Researcher: A tryptophan on a short helix stands out at this site on 7,8-dihydroneopterin aldolase, a bacterial enzyme of folate synthesis. The design facing it is a 67-residue minibinder.

The target sequence is MDKVFIRGLEVLTTIGVYEWEKGIRQKLCFDLEMGFDNRPAAATDDINLALDYATLSRKICDHASSKVVELVETMAEQVAMLILADERVQWVKVTLTKPGAVPNAAGVGVEILRHRTPAASAC

The starting binder is GLSLEEEFEKAMEEAKKVLPGGVYDQELINTINKAHFYIRLAKSKKAKERARRALEEFIELVKKKLQ

Predicted complex (target, then binder):
């Protein structure tokens, strides 16, 4: 299956378990890969058949900046579910990086892979 | 004297003057993380000295950004 990607999507948000983190904005970096069949859009040159990564990027940024969560694991899961709300997306890989959280590391984070469950209408 | 943790909290109150209202500063955040990281690990005399140095860097950076 083809994929669509968004790399280096940066969002400012409040995140972390420590009290000092709750009053500030920190940068999160998302790298996203989404399983999506690009052939219908390519065959017709029809934007309505493509994955609208511009709108999706805006939705992700709005979500991440409006939510206060403590864990990058929680944020990554929420973003994966937001992306999978589009039934045409068959899987998503979310890599979420929090830069500077550990001295001597450029960043720390999580990478999750979530697949759409096949439709329950198998009857 | 104040403990390392108490000095960190005082420095954070000053840093919030630089960071409020969605102001973002990765250099300052890196420095805060470094100070907090070493303070949390500071059990031995040597580890406490390293934490104090990181805390002093944080305090200095806040002073510079408030000028």
């Amino acid at each position: 299956m083809d994929k669509v990607f968004i790399r280096g999507l940066e969002v400012l948000t409040t995140i972390g378990v420590y009290e000092w983190e709750k009053g500030i904005r920190q940068k999160l970096c998302f790298d996203l890969e989404m399983g999506f069949d690009n052939r219908p859009a390519a065959a017709t040159d029809d934007i309505n058949l493509a994955l609208d990564y511009a709108t999706l990027s805006r939705k992700i940024c709005d979500h991440a900046s409006s939510k206060v969560v403590e864990l990058v694991e929680t944020m990554a899961e929420q973003v994966a579910m937001l992306i999978l709300a589009d039934e045409r997306v068959q899987w998503v890989k979310v890599t979420l990086t929090k830069p500077g959280a550990v001295p001597n590391a450029a960043g720390v984070g999580v990478e999750i892979l979530r697949h759409r469950t096949p439709a329950a209408s198998a009857c | 004297g104040l403990s390392l943790e108490e000095e960190f909290e005082k420095a954070m109150e000053e840093a919030k003057k630089v960071l409020p209202g969605g102001v973002y500063d990765q250099e300052l955040i890196n420095t805060i993380n470094k100070a907090h990281f070493y303070i949390r690990l500071a059990k031995s005399k040597k580890a406490k000295e390293r934490a104090r140095r990181a805390l002093e860097e944080f305090i200095e950076l806040v002073k510079k950004k408030l000028q």

Modeller: That tryptophan is the target's W20, and the binder's F8, M12, I32, N33 and H36 gather around it. Every structure and outcome here is a model's prediction, plausible but untested by experiment.

Researcher: What is the expected effect of the binder swap P20->S?

Modeller: It is expected to enhance binding, so this mutant becomes the baseline. Neither proline nor serine keeps a steady contact with the target, which leaves the gain unexplained. Serine may let this end of helix 1 settle more comfortably, but that is a guess.

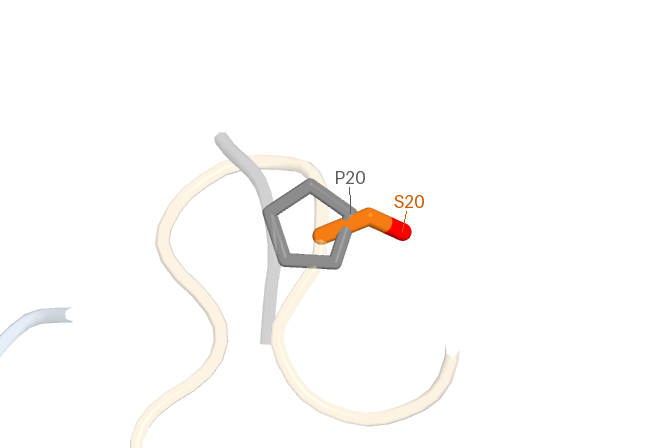
Close-up of P20->S, with the old side chain gray and the new one orange; target residues, blue in these views, are too distant to appear here. Here and below, any dashes link polar atoms that lie close in one sampled model; a bond that most other predictions lack is treated as absent in the text.

Researcher: Is F37->Y, in helix 2, an improvement or a regression?

Modeller: Neither; it is predicted to bind on par, and F37 stays. Phenylalanine lies against the target's V102 and P103, while tyrosine keeps only P103. Either ring can cover a proline, and the added hydroxyl finds no partner on the target.

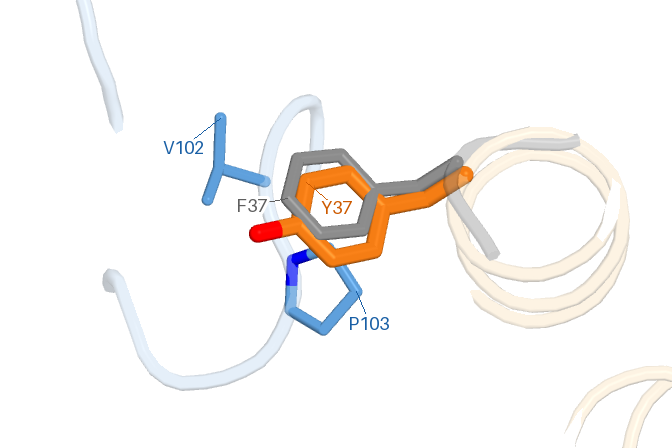
Close-up of F37->Y with the target's V102 and P103.

Researcher: Is G22->E, in the loop between helices 1 and 2, likely to harm binding?

Modeller: No, it is likely neutral, so it isn't kept. Glycine only grazes the target's R25, whereas glutamate forms a salt bridge with it. The charges match, but fixing a long, flexible side chain and stripping its water may cost as much as the pairing returns.

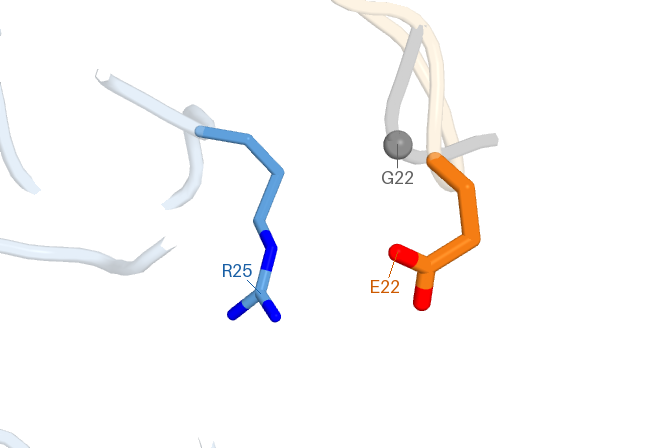
Close-up of G22->E with the target's R25.

Researcher: Does L19->V/Q26->R/R40->K improve on the baseline?

Modeller: No, it is a large step backward in the predictions. Leucine in helix 1 rests against the target's I24, which the shorter valine merely brushes, along with G23. In helix 2, the binder's Q26 hydrogen-bonds to the backbone of target P99, but arginine finds no lasting partner. Lysine preserves R40's packing and hydrogen bond with target Y18. Elsewhere, binder I29 picks up I24, while N33 loses its bond to the target's G100 backbone. The lost backbone bonds are suspects, though the swaps can't be separated.

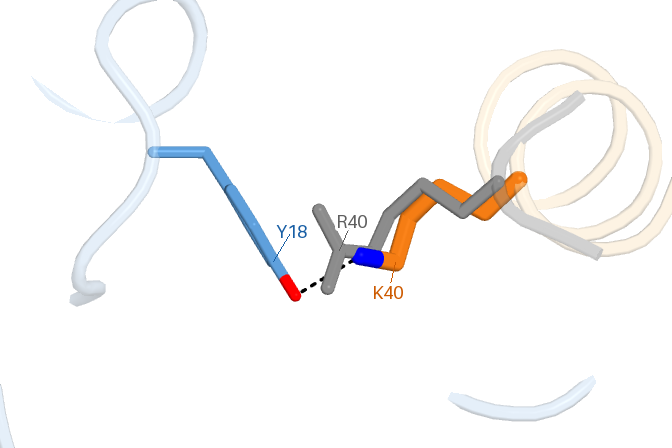
Close-up of R40->K with the target's Y18.

Researcher: After N33->H, in helix 2, how well does the binder bind?

Modeller: Probably better than before, and H33 joins the baseline. Both residues sit against the target's W20, G100 and A101. Asparagine hydrogen-bonds to the G100 backbone, and histidine bonds to the target's Q26 instead. I infer that a flat ring with polar nitrogens suits this spot, offering more surface beside the tryptophan while still making a hydrogen bond.

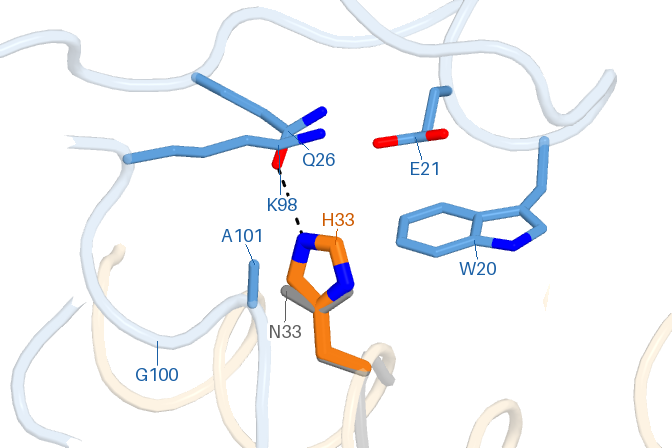
Close-up of N33->H with the target's W20, E21, Q26, K98, G100 and A101.

Researcher: What should I expect from F8->L/Y24->I/H36->F?

Modeller: It is expected to diminish binding greatly, so the baseline stands. F8, in helix 1, touches target W20, and leucine no longer does. In the loop, isoleucine keeps Y24's contact with target L12 but loses K27. In helix 2, phenylalanine still meets W20 but gives up H36's contact with Y18 and, having no polar ring atoms, its hydrogen bond to W20. A looser hold on the tryptophan is a plausible cause, although no single swap can be blamed.

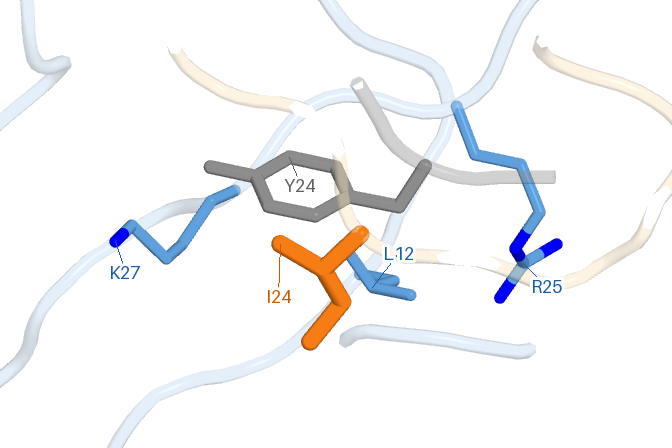
Close-up of Y24->I with the target's L12, R25 and K27.

Researcher: Is Y24->A by itself a gain or a loss?

Modeller: Neither; predicted binding is about level, and tyrosine stays in the baseline. Alanine gives up the contacts with both L12 and K27 on the target, apparently at little cost. That suggests the previous mutant suffers mainly from its other swaps, though isoleucine itself isn't tested alone.

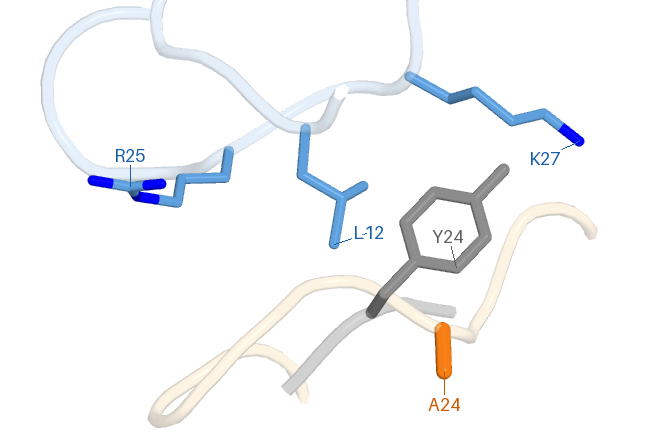
Close-up of Y24->A with the target's L12, R25 and K27.

Researcher: Is F8->W/L19->Y/Q26->D likely to be harmful?

Modeller: Yes, likely very harmful, and it is set aside. The larger rings keep the old partners, W8 meeting target W20 and Y19 meeting I24. Aspartate trades the bond to P99's backbone for a salt bridge with target K27. Contact with the target's Q26 also passes from binder I29 to Y24. The salt bridge may be a poor substitute, or the bulkier rings may fit badly.

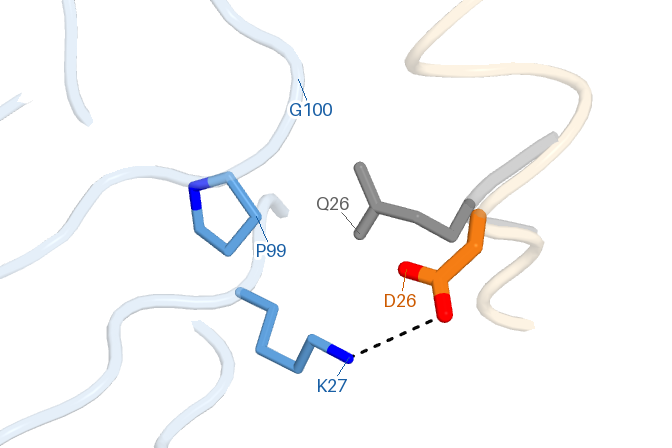
Close-up of Q26->D with the target's K27, P99 and G100.

Researcher: Is G22->D/Y24->A/I32->V an improvement over the baseline?

Modeller: Yes, a predicted improvement, and all three swaps carry forward. Aspartate makes a salt bridge with target R25, which glycine only skims. Alanine keeps just a faint touch on L12, and valine in helix 2 maintains isoleucine's contact with W20. Binder Y38 loosens from P103, but helix 1 gains: M12 and K16 now meet target I24, and L19 forms a backbone-to-backbone hydrogen bond with R25.

Since Y24->A alone and an acid at 22 alone look neutral, the swaps may cooperate to seat helix 1 more closely. None can claim the credit individually.

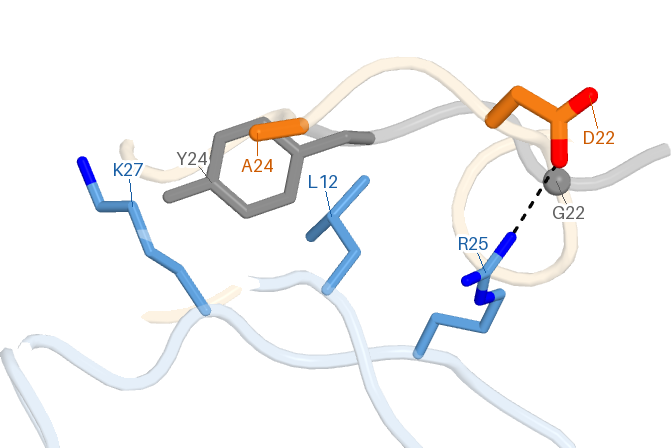
Close-up of Y24->A and G22->D with the target's L12, R25 and K27.

Researcher: How well does the L19->E/H36->W/R40->A mutant bind?

Modeller: Probably far less well, so nothing is kept. Glutamate, a poor partner for the target's greasy I24, loses both that contact and leucine's backbone bond to R25. Tryptophan still meets Y18 and W20 but lacks histidine's hydrogen bond, and alanine abandons R40's hold on Y18. Binder K16 also leaves I24, and D22's salt bridge breaks. The damage is too widespread to assign to one swap.

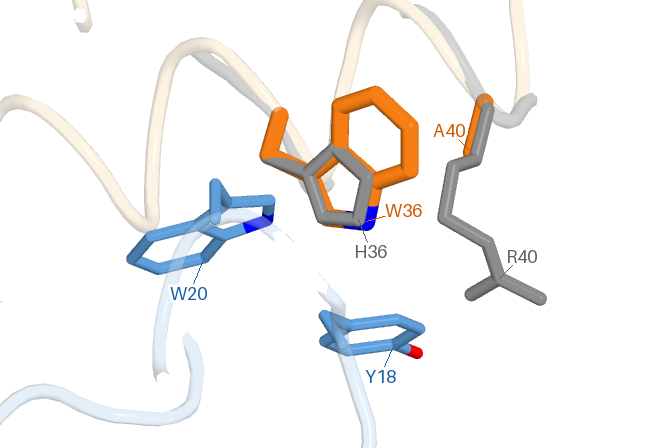
Close-up of H36->W and R40->A with the target's Y18 and W20.

Researcher: What is the expected effect of Q26->Y in the binder?

Modeller: It is expected to weaken binding sharply, so glutamine stays. Tyrosine lies against the target's K27 and P99 and hydrogen-bonds to K27, but the bond to P99's backbone disappears, as does binder K16's contact with I24. Arginine and aspartate lose that same bond in the earlier combinations, so I infer that it matters more than the added contacts.

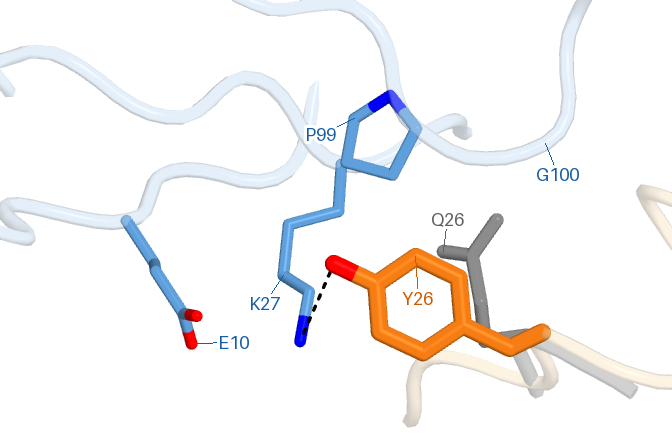
Close-up of Q26->Y with the target's E10, K27, P99 and G100.

Researcher: Is G21->S, in the loop, a step forward or back?

Modeller: Neither; it is modelled as on par, and G21 remains. Glycine brushes the target's L12 and R25, and serine only R25, while binder Y38 regains contact with P103. The position seems peripheral enough to accept either small residue.

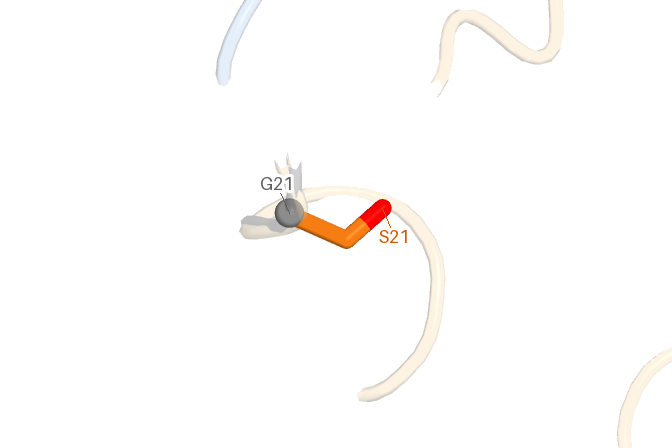
Close-up of G21->S, with no target residue near enough to draw.

Researcher: Is F8->E likely to hurt binding?

Modeller: Yes, likely severely, so the baseline keeps F8. Phenylalanine leans on target W20, and glutamate makes no steady contact. A charged group that prefers water is a poor cover for an indole ring. This single swap suggests that nonpolar contact here matters, which fits leucine's loss of W20 earlier. The W8 mutant keeps the contact, but its other swaps obscure whether tryptophan would serve.

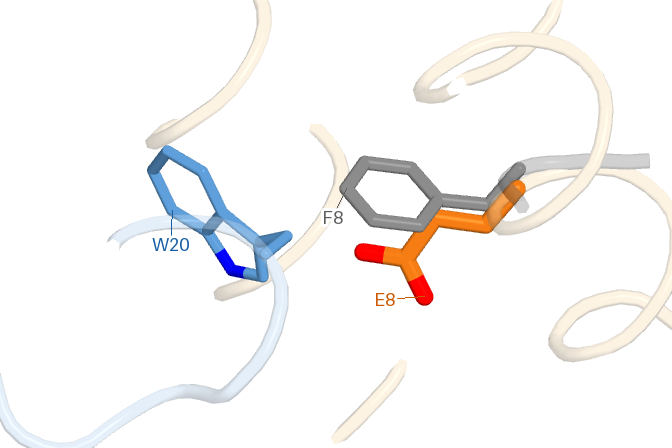
Close-up of F8->E with the target's W20.

Researcher: Does H33->N improve on the present baseline?

Modeller: No, it is a predicted step backward, and H33 stays. Asparagine still meets the target's W20, G100 and A101, and its hydrogen bond returns from target Q26 to the G100 backbone. Histidine is thus favored both before and after the loop swaps. Evidently a bond to the backbone is not automatically the better option.

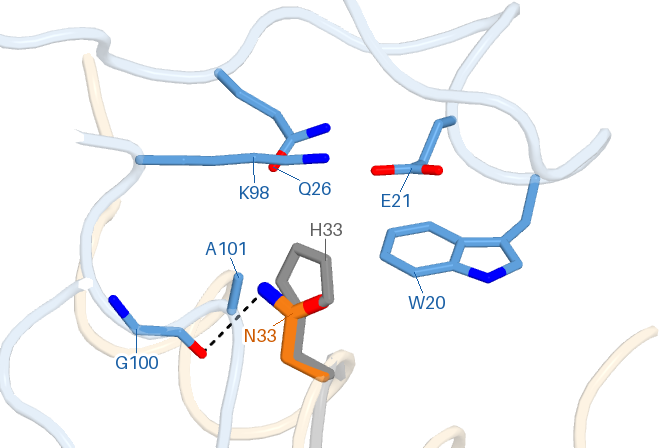
Close-up of H33->N with the target's W20, E21, Q26, K98, G100 and A101.

Researcher: After Y38->K, in helix 2, how well does it bind?

Modeller: Probably about as well as before, so the baseline is unchanged. Tyrosine only skims the target's P103 and N104, and lysine has no steady partner. There seems to be little to lose at this edge of the interface.

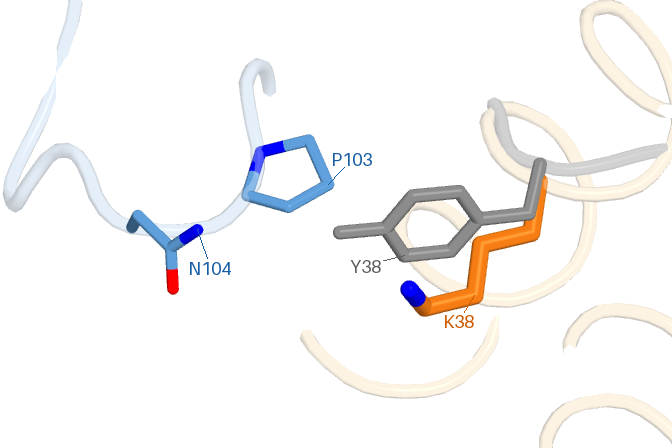
Close-up of Y38->K with the target's P103 and N104.

Researcher: What should K34->W, on the same helix, do?

Modeller: It is expected to diminish binding, and K34 is retained. Lysine rests against target P103. Tryptophan keeps that contact and adds N104, but binder K16 loses I24 across the interface. The rigid, bulky ring may nudge the whole binder out of position, though the contacts don't establish that.

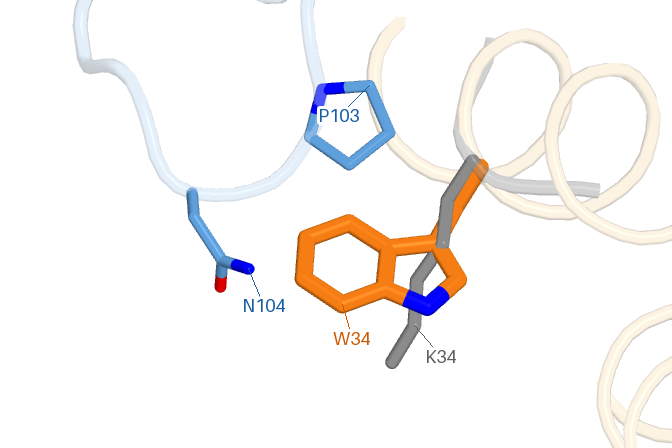
Close-up of K34->W with the target's P103 and N104.

Researcher: Is the binder's Q26->N an improvement or a regression?

Modeller: A large predicted regression, so Q26 stays. Asparagine offers the same amide on a chain one carbon shorter, yet it loses the bond to target P99's backbone and only grazes K27. Reach appears to matter as much as chemistry.

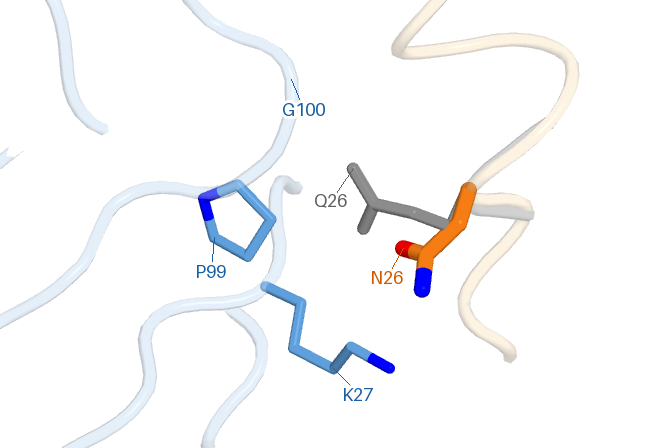
Close-up of Q26->N with the target's K27, P99 and G100.

Researcher: Which design comes out best overall?

Modeller: The one carrying P20->S/G22->D/Y24->A/I32->V/N33->H. It is predicted to bind far better than the start, with a confidently modelled interface.

Its sequence is GLSLEEEFEKAMEEAKKVLSGDVADQELINTVHKAHFYIRLAKSKKAKERARRALEEFIELVKKKLQ

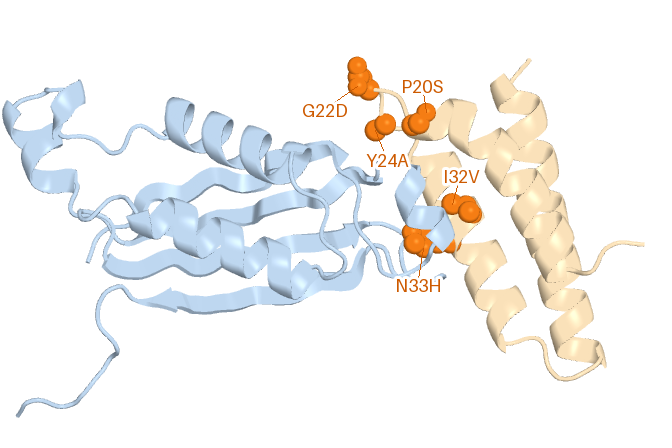
The final complex, with the target pale blue, the binder pale orange and the side chains that differ from the start as orange spheres.

Researcher: So what does this target want from a binder?

Modeller: The predictions favor a snug enclosure for target W20: an aromatic ring at binder position 8, nonpolar side chains at 12 and 32, and histidine at 33. They also favor glutamine at 26, long enough to bond to the target's P99 backbone. The best design adds H36 bonding to W20, R40 holding Y18, and L19 against I24, although those positions are only varied in combinations. In the loop, D22 facing target R25 and a small residue at 24 are favored as a package with V32.

Binder positions 21 and 38 look tolerant, and 37 accepts phenylalanine or tyrosine. The predictions argue against an acid at 8, tryptophan at 34, and trading the backbone bond at 26 for extra packing or a salt bridge.